The target is a putative gamma-glutamylcyclotransferase from the fungus Periconia. The site in question is a largely hydrophobic patch formed by several helices, with polar and charged side chains around its rim. The starting design, a 67-residue minibinder with three helices, lies across it.

Nothing here was measured in an experiment: all structures and binding outcomes are computational, predicted by a model.

Target sequence: MGAQPHTAFFYGTLMSPTVLALALQAPKSKDLNPTPAVLPAYTRRRVQNAAYPAIIPSTSSHSVQGMLISGLSDADIKALDRFEGDEYQRVEVKVRVVSSLSSASSQSAEGEGEEVEAETYIWIAGEDHLEDEEWDFERFVKEEMGGFLAGEGL

Starting binder sequence: SSYNFSEEDIERAEEIYKAMMRKRKEEGMTMTEFLEDFLETVQSIKESGKEELAEALADEIYKHLKN

Predicted complex (target, then binder):
């Protein structure tokens, strides 16, 4: 039983293959084969004074686009738990597989993608530490990742 | 058994991290190049048998890159 592979849903910095490899302490994300997916009834927010996001439960009018990764070992999950720290809690969710993230945003009402059980990390460190602004992955890659660690002097 | 980072490993990890940050600035590395170099360094330390040091080093960057 402890050898059962895990499936996780990633919606933030871990969608970068380099960040995921660092979190798993493994070669750059080889052979993990991410699959686009949508998590309903959650909203993604920017974390105050940080480059990374968080999700919290929301109404059915909101959803979070991300990637599924399957085949994660127990050791991989321990590494992810350590990476995420105490601000997040690992929980079970159901996500819908989609053909691409753009199709998830356009016509998911017709999307009959497979529903998959997965684990994801939700924010538990208080909503008052989250901004109302949604977090954007392309902005993170272009602006935050390149600038966030570069200066350190502000 | 569970890992306890010695003060020696913590200090050494901080030294390595600071050296890598200096190298990044000196060479004008992109963030992606830096993170790849960082991952390779952690792996090299693990392959030398110093797993606790490698994990202490990884912790130096994790506080900046949560989910």
């Amino acid at each position: 039983m402890g050898a059962q592979p895990h499936t996780a849903f990633f919606y933030g910095t871990l969608m970068s293959p380099t960040v995921l490899a660092l979190a798993l302490q493994a070669p750059k994300s080889k052979d993990l084969n991410p699959t686009p997916a949508v998590l309903p009834a959650y909203t993604r927010r920017r974390v105050q004074n940080a480059a990374y996001p968080a999700i919290i439960p929301s109404t059915s009018s909101h959803s979070v686009q991300g990637m599924l990764i399957s085949g994660l070992s127990d050791a991989d999950i321990k590494a992810l738990d350590r990476f995420e720290g105490d601000e997040y809690q690992r929980v079970e969710v159901k996500v819908r597989v989609v053909s691409s993230l753009s199709s998830a945003s356009s016509q998911s009402a017709e999307g009959e993608g497979e529903e998959v059980e997965a684990e994801t990390y939700i924010w538990i460190a208080g909503e008052d530490h989250l901004e109302d602004e949604e977090w954007d992955f392309e902005r993170f890659v272009k602006e935050e990742m390149g600038g966030f660690l570069a200066g350190e002097g502000l | 058994s569970s890992y306890n980072f010695s003060e020696e490993d913590i200090e050494r990890a901080e030294e390595i991290y600071k050296a890598m940050m200096r190298k990044r600035k000196e060479e004008g590395m992109t963030m992606t190049e830096f993170l790849e170099d960082f991952l390779e360094t952690v792996q090299s330390i693990k392959e030398s048998g110093k797993e606790e040091l490698a994990e202490a080093l990884a912790d130096e960057i994790y506080k900046h890159l949560k989910n």

The binder's second helix rests on the target's T18, A21, L22 and M145. Its third helix reaches target L22, R82 and F83, and its C-terminal tail sits among target Y11, T13, Y52 and E84. Each step mutates the template, meaning the best design so far, and is compared with it.

We begin with K23R in the first helix. With this mutation applied, binding to the target is presumably maintained. Neither lysine nor arginine makes lasting contact with the target, and the positive charge is conserved. Binder H64 picks up target E152, to no evident benefit, so the starting design remains the template.

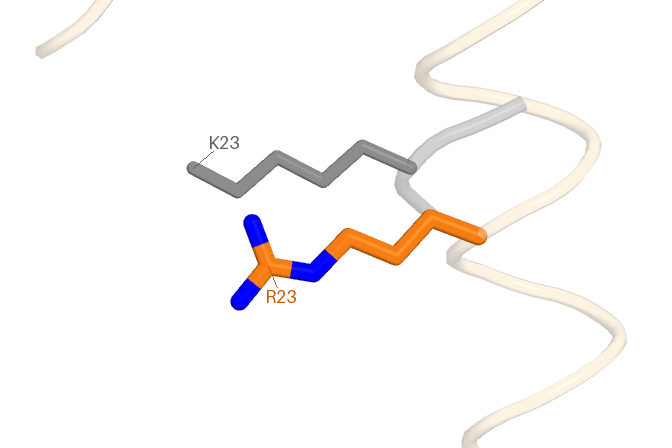
K23R, with no target residue near enough to draw; in the close-ups the old side chain is gray, the new one orange and target residues blue. The close-ups each come from a single predicted structure, whose polar contacts are dashed; some don't hold up in repeat predictions, and the text doesn't count them.

Next is I61F in the third helix, and the variant's modelled grip on the target loosens. The isoleucine sits against target L22, whereas with phenylalanine the model cannot place the binder reliably. A rigid ring may be too bulky here, and I61 stays.

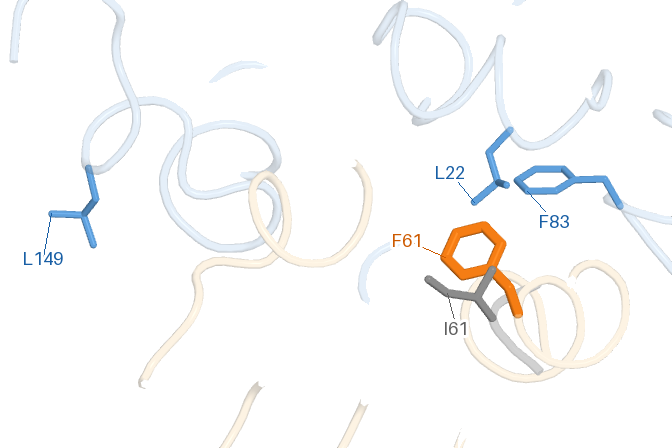
I61F with target L22, F83 and L149.

Judged against the template, L35R in the second helix confers greatly diminished predicted binding. The leucine lies on target T18 and M145, and the variant has no dependable binding arrangement. Burying a charge in a greasy contact is usually costly, which is the likely trouble. L35 is retained.

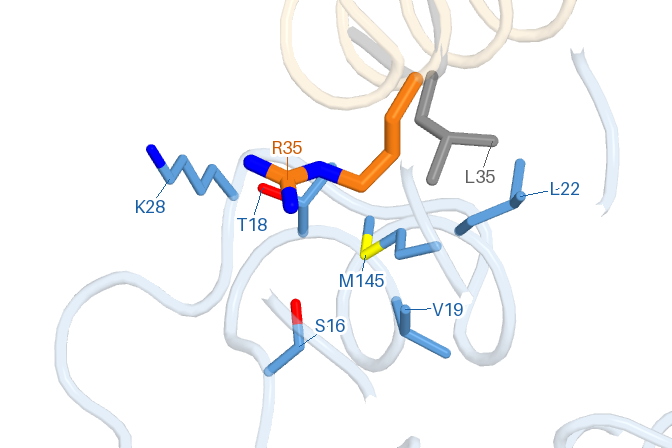
L35R, laid onto the earlier design's pose, with target T18, V19, L22 and M145.

The A58H variant, set against the template, is expected to be a much weaker binder. This third-helix alanine only grazes target Q25, and with histidine the binder's placement becomes uncertain. The alanine, which stays, probably matters for how little room it takes up.

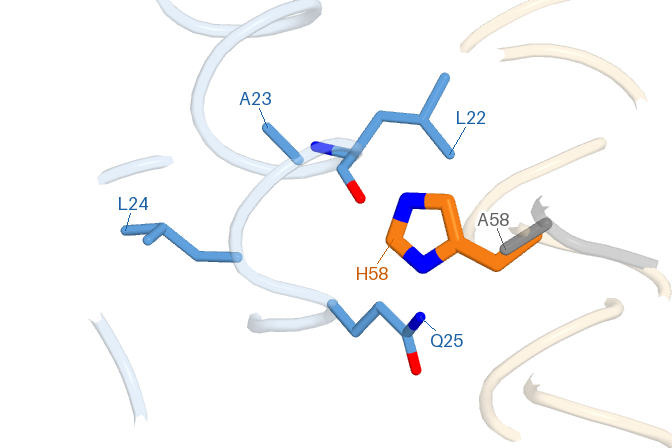
A58H, laid onto the earlier design's pose, with target L22, A23, L24 and Q25.

In the tail, K66E is predicted to reduce affinity sharply compared with the template. The lysine rests against target Y52 and Y88 while its backbone hydrogen-bonds to T13. Glutamate yields no trustworthy model of the complex, perhaps because it brings negative charge toward the target's E84 and E87. The mutation is dropped.

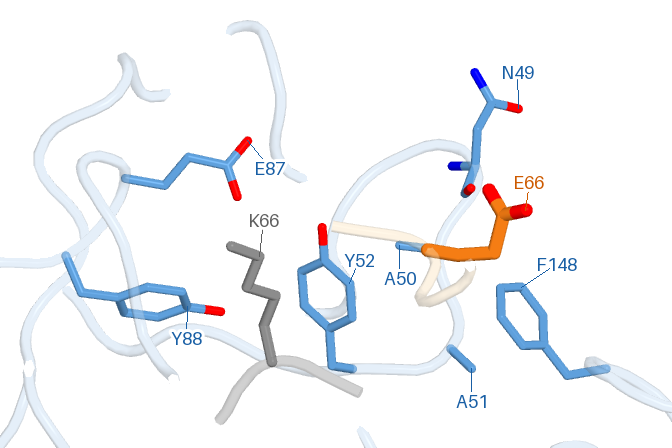
K66E, laid onto the earlier design's pose, with target Y52, E87 and Y88.

With I61L applied, binding is presumably unchanged. Leucine keeps the contact with target L22 and adds F148, while binder Y62 loses its packing against target A23. Taken with I61F, this suggests that the position accepts a similarly sized aliphatic side chain more readily than a ring. The template stays as it is.

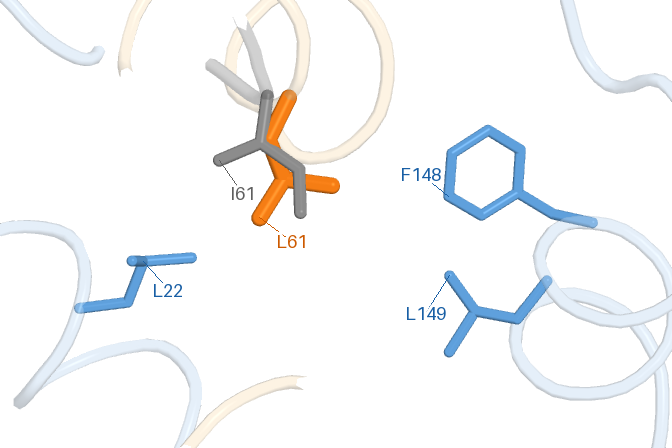
I61L with target L22, F148 and L149.

The next step combines R24E, Q43H and E55W, one in each helix, and the computed grip neither tightens nor loosens. Binder position 24 trades target L149 for M145. Where Q43 only brushed target Q25 and P27, histidine settles against both and hydrogen-bonds to the backbone of A26. Tryptophan gives up E55's salt bridge to target R82 and lies against R82 and Q25 instead. Gains and losses may cancel, but they cannot be separated, and none of the three is kept.

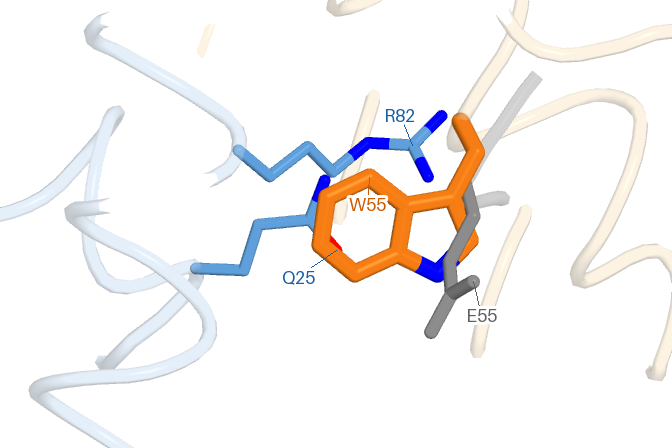
E55W with target Q25 and R82.

Judged against the template, R24F confers no real change in predicted binding. The arginine touches target L149, while the phenylalanine finds no stable partner. That first-helix contact appears dispensable, and offering a hydrophobic ring is not enough to replace it with a better one. R24 remains.

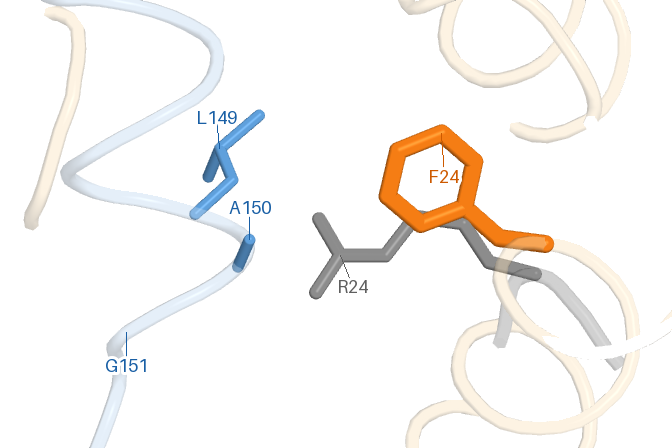
R24F with target L149, A150 and G151.

The M31P variant is expected to be a stronger binder than the template. Near the start of the second helix, methionine lies on target M145 and L149, and proline sits against M145 and G146. Proline is often comfortable in a helix's first turn, and its compact ring may nestle close to the target's glycine. In the tail, L65 gains target V19 and F148, and K66 hydrogen-bonds to the backbone of F83, although similar additions accompanied R24F without benefit. M31P enters the template.

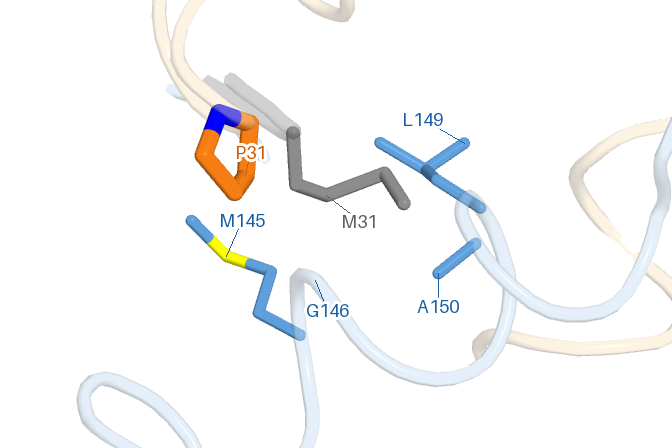
M31P with target M145, G146, L149 and A150.

Q43L, further along that helix, is predicted to enhance affinity greatly over the new template. The glutamine, which in this template hydrogen-bonds to the backbone of target Q25, gives way to a leucine lying against Q25 and P27. Covering the proline ring and the carbon stretch of Q25 seems to be worth more than an exposed hydrogen bond, for which water competes. The template now carries M31P and Q43L.

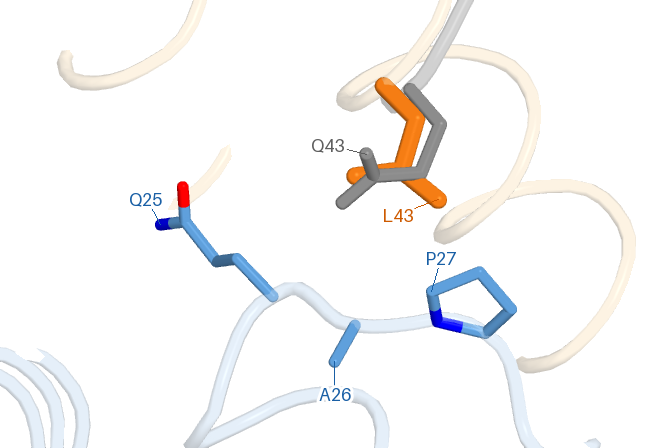
Q43L with target Q25, A26 and P27.

With L39Y applied, one turn back along the helix, binding is presumably much reduced. Leucine touches target A21, L22 and Q25. Tyrosine keeps the first two and reaches on to hydrogen-bond with the backbones of A26 and K28. However, binder L43 and K46 both lose target Q25, and I61 loses L22. The large ring seems to win its own contacts at its neighbours' expense, and it is not adopted.

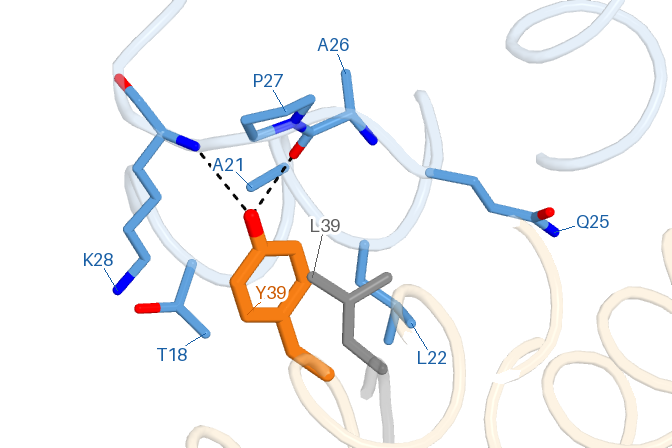
L39Y with target A21, L22, Q25, A26 and K28.

The modelled grip of the K66V variant loosens. In the current template, the lysine lies along target Y52 and E84 and hydrogen-bonds to the backbone of F83, while its own backbone bonds to T13. Valine touches Y52, E84 and Y88 but makes neither bond. Since glutamate also fared poorly, the position appears to prefer lysine's length and positive charge, and K66 stays.

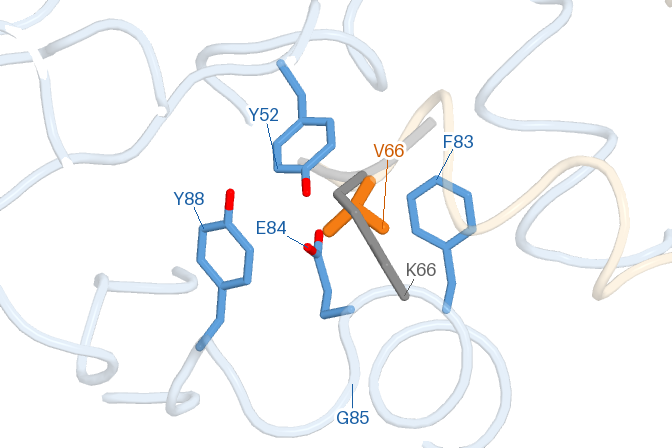
K66V with target Y52, F83, E84 and Y88.

Judged against the template, L43F confers far poorer predicted binding. Phenylalanine keeps target P27 but lets go of Q25, as do binder L39 and K46. Hydrophobicity alone is apparently insufficient: leucine's shape may be what lets these residues gather around Q25. L43 is kept.

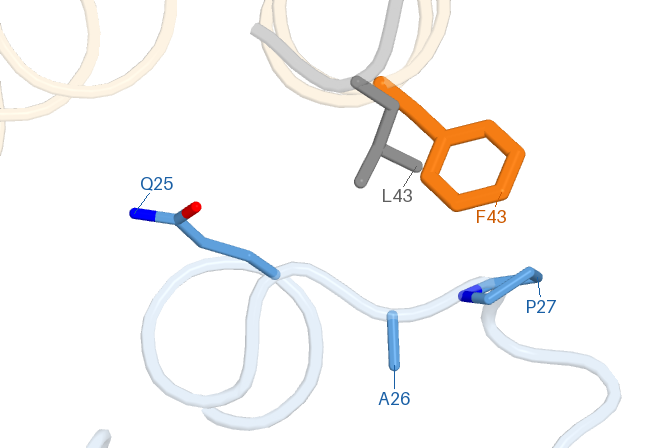
L43F with target Q25, A26 and P27.

The E36K variant is expected to bind about as well as the template. This second-helix glutamate forms a salt bridge with target K28, whereas lysine merely skims T18. Reversing the charge costs little, presumably because an ion pair on the rim is screened by water. With nothing gained, E36 remains.

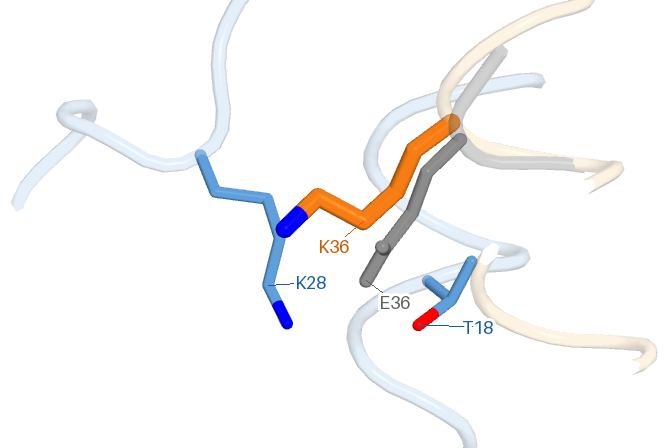
E36K with target T18 and K28.

Y3F, near the binder's N-terminus, is predicted to preserve the template's affinity. Tyrosine rests on target R82, while phenylalanine makes no persistent contact. This outlying interaction seems to contribute little, and the template is unchanged.

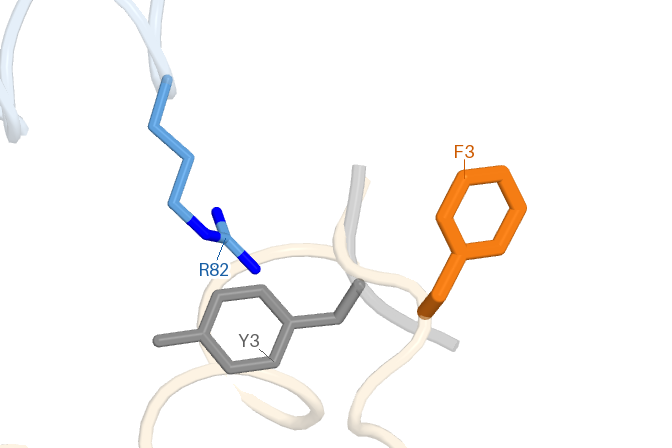
Y3F with target R82.

With Y62R applied in the third helix, binding is presumably far weaker. The tyrosine does two jobs, packing against target L22, A23 and F83 while hydrogen-bonding to Q25 and the backbone of L22. Arginine keeps only the F83 contact, and binder L39 and K46 again lose Q25. A flexible, charged side chain probably cannot stand in for a ring with a well-placed hydroxyl, so Y62 stays.

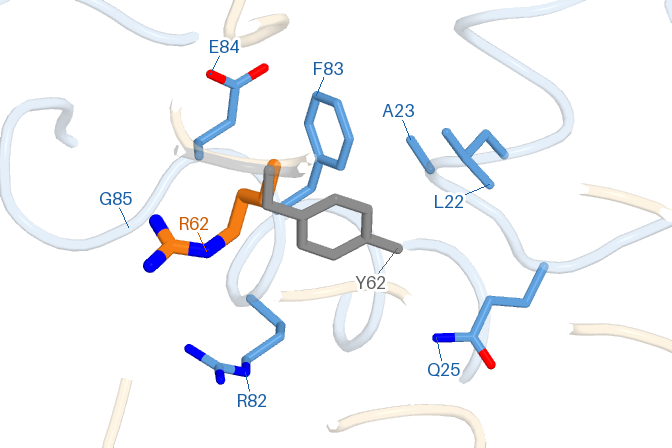
Y62R with target L22, A23, Q25, R82 and F83.

The computed grip of the L39I variant is about the same as the template's. Isoleucine holds on to target A21 and L22 but not Q25, so this position's own contact with Q25 appears optional. The template keeps its leucine.

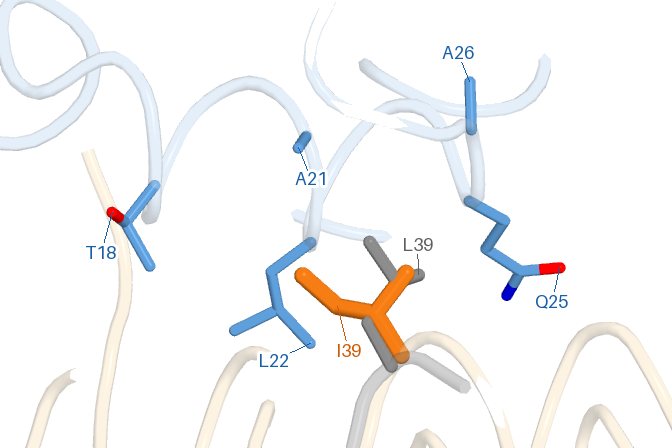
L39I with target A21, L22 and Q25.

Judged against the template, M21I, K25R and L39T together confer improved predicted binding. In the first helix, binder position 21 keeps target L149 and lets go of E152, while position 25 has no regular partner as either lysine or arginine. In the second, threonine retains only L22 of leucine's target contacts, and in the tail L65 gains target T13 and V19. A smaller residue at 39 might ease crowding, which would fit the tyrosine result, but the contacts do not explain the gain and no single mutation can be credited. All three are carried forward.

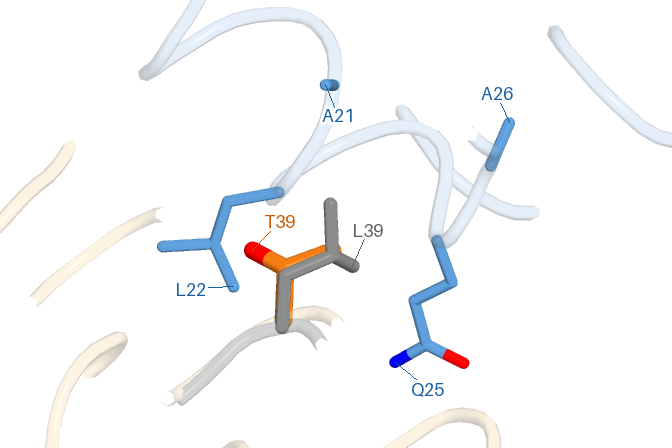
L39T with target A21, L22, Q25 and A26.

The best design overall therefore carries M21I, K25R, M31P, L39T and Q43L. It is predicted to bind far better than the starting design, and its interface is modelled with confidence.

Final binder sequence: SSYNFSEEDIERAEEIYKAMIRKRREEGMTPTEFLEDFTETVLSIKESGKEELAEALADEIYKHLKN

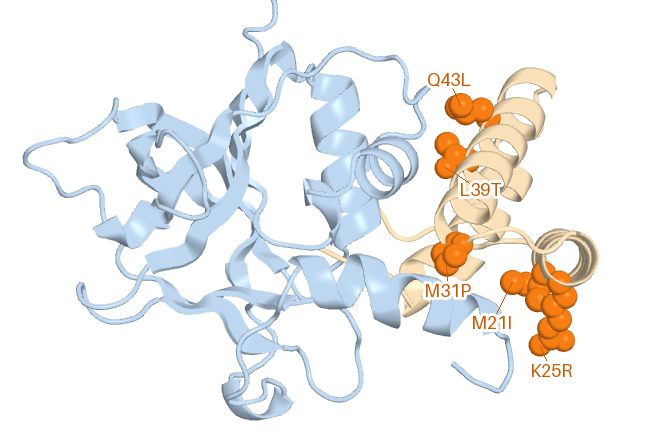
The whole final complex, with the target pale blue, the binder pale orange and the side chains that differ from the start as orange spheres.

For this target, the predictions favor a closely fitted, mostly nonpolar face, with binder L35 on target T18 and M145 and a medium aliphatic residue at 61 against L22. They favor proline at 31 beside target M145 and G146, leucine at 43 over Q25 and P27, and a modestly sized side chain at 39. Binder Y62 supplies both a ring and hydrogen bonds, and K46's bond to target Q25 looks worth protecting, since its loss recurs in variants with much weaker predicted binding. The tail prefers lysine at 66, flanked by L65 and N67, which make extensive contacts but were never varied.

Binder positions 3, 23, 24 and 36 appear tolerant of the changes tried. What the predictions discourage is a positive charge at 35 or 62, an acid or a short branched residue at 66, a bulky replacement for alanine at 58, and large aromatic rings at 39, 43 or 61.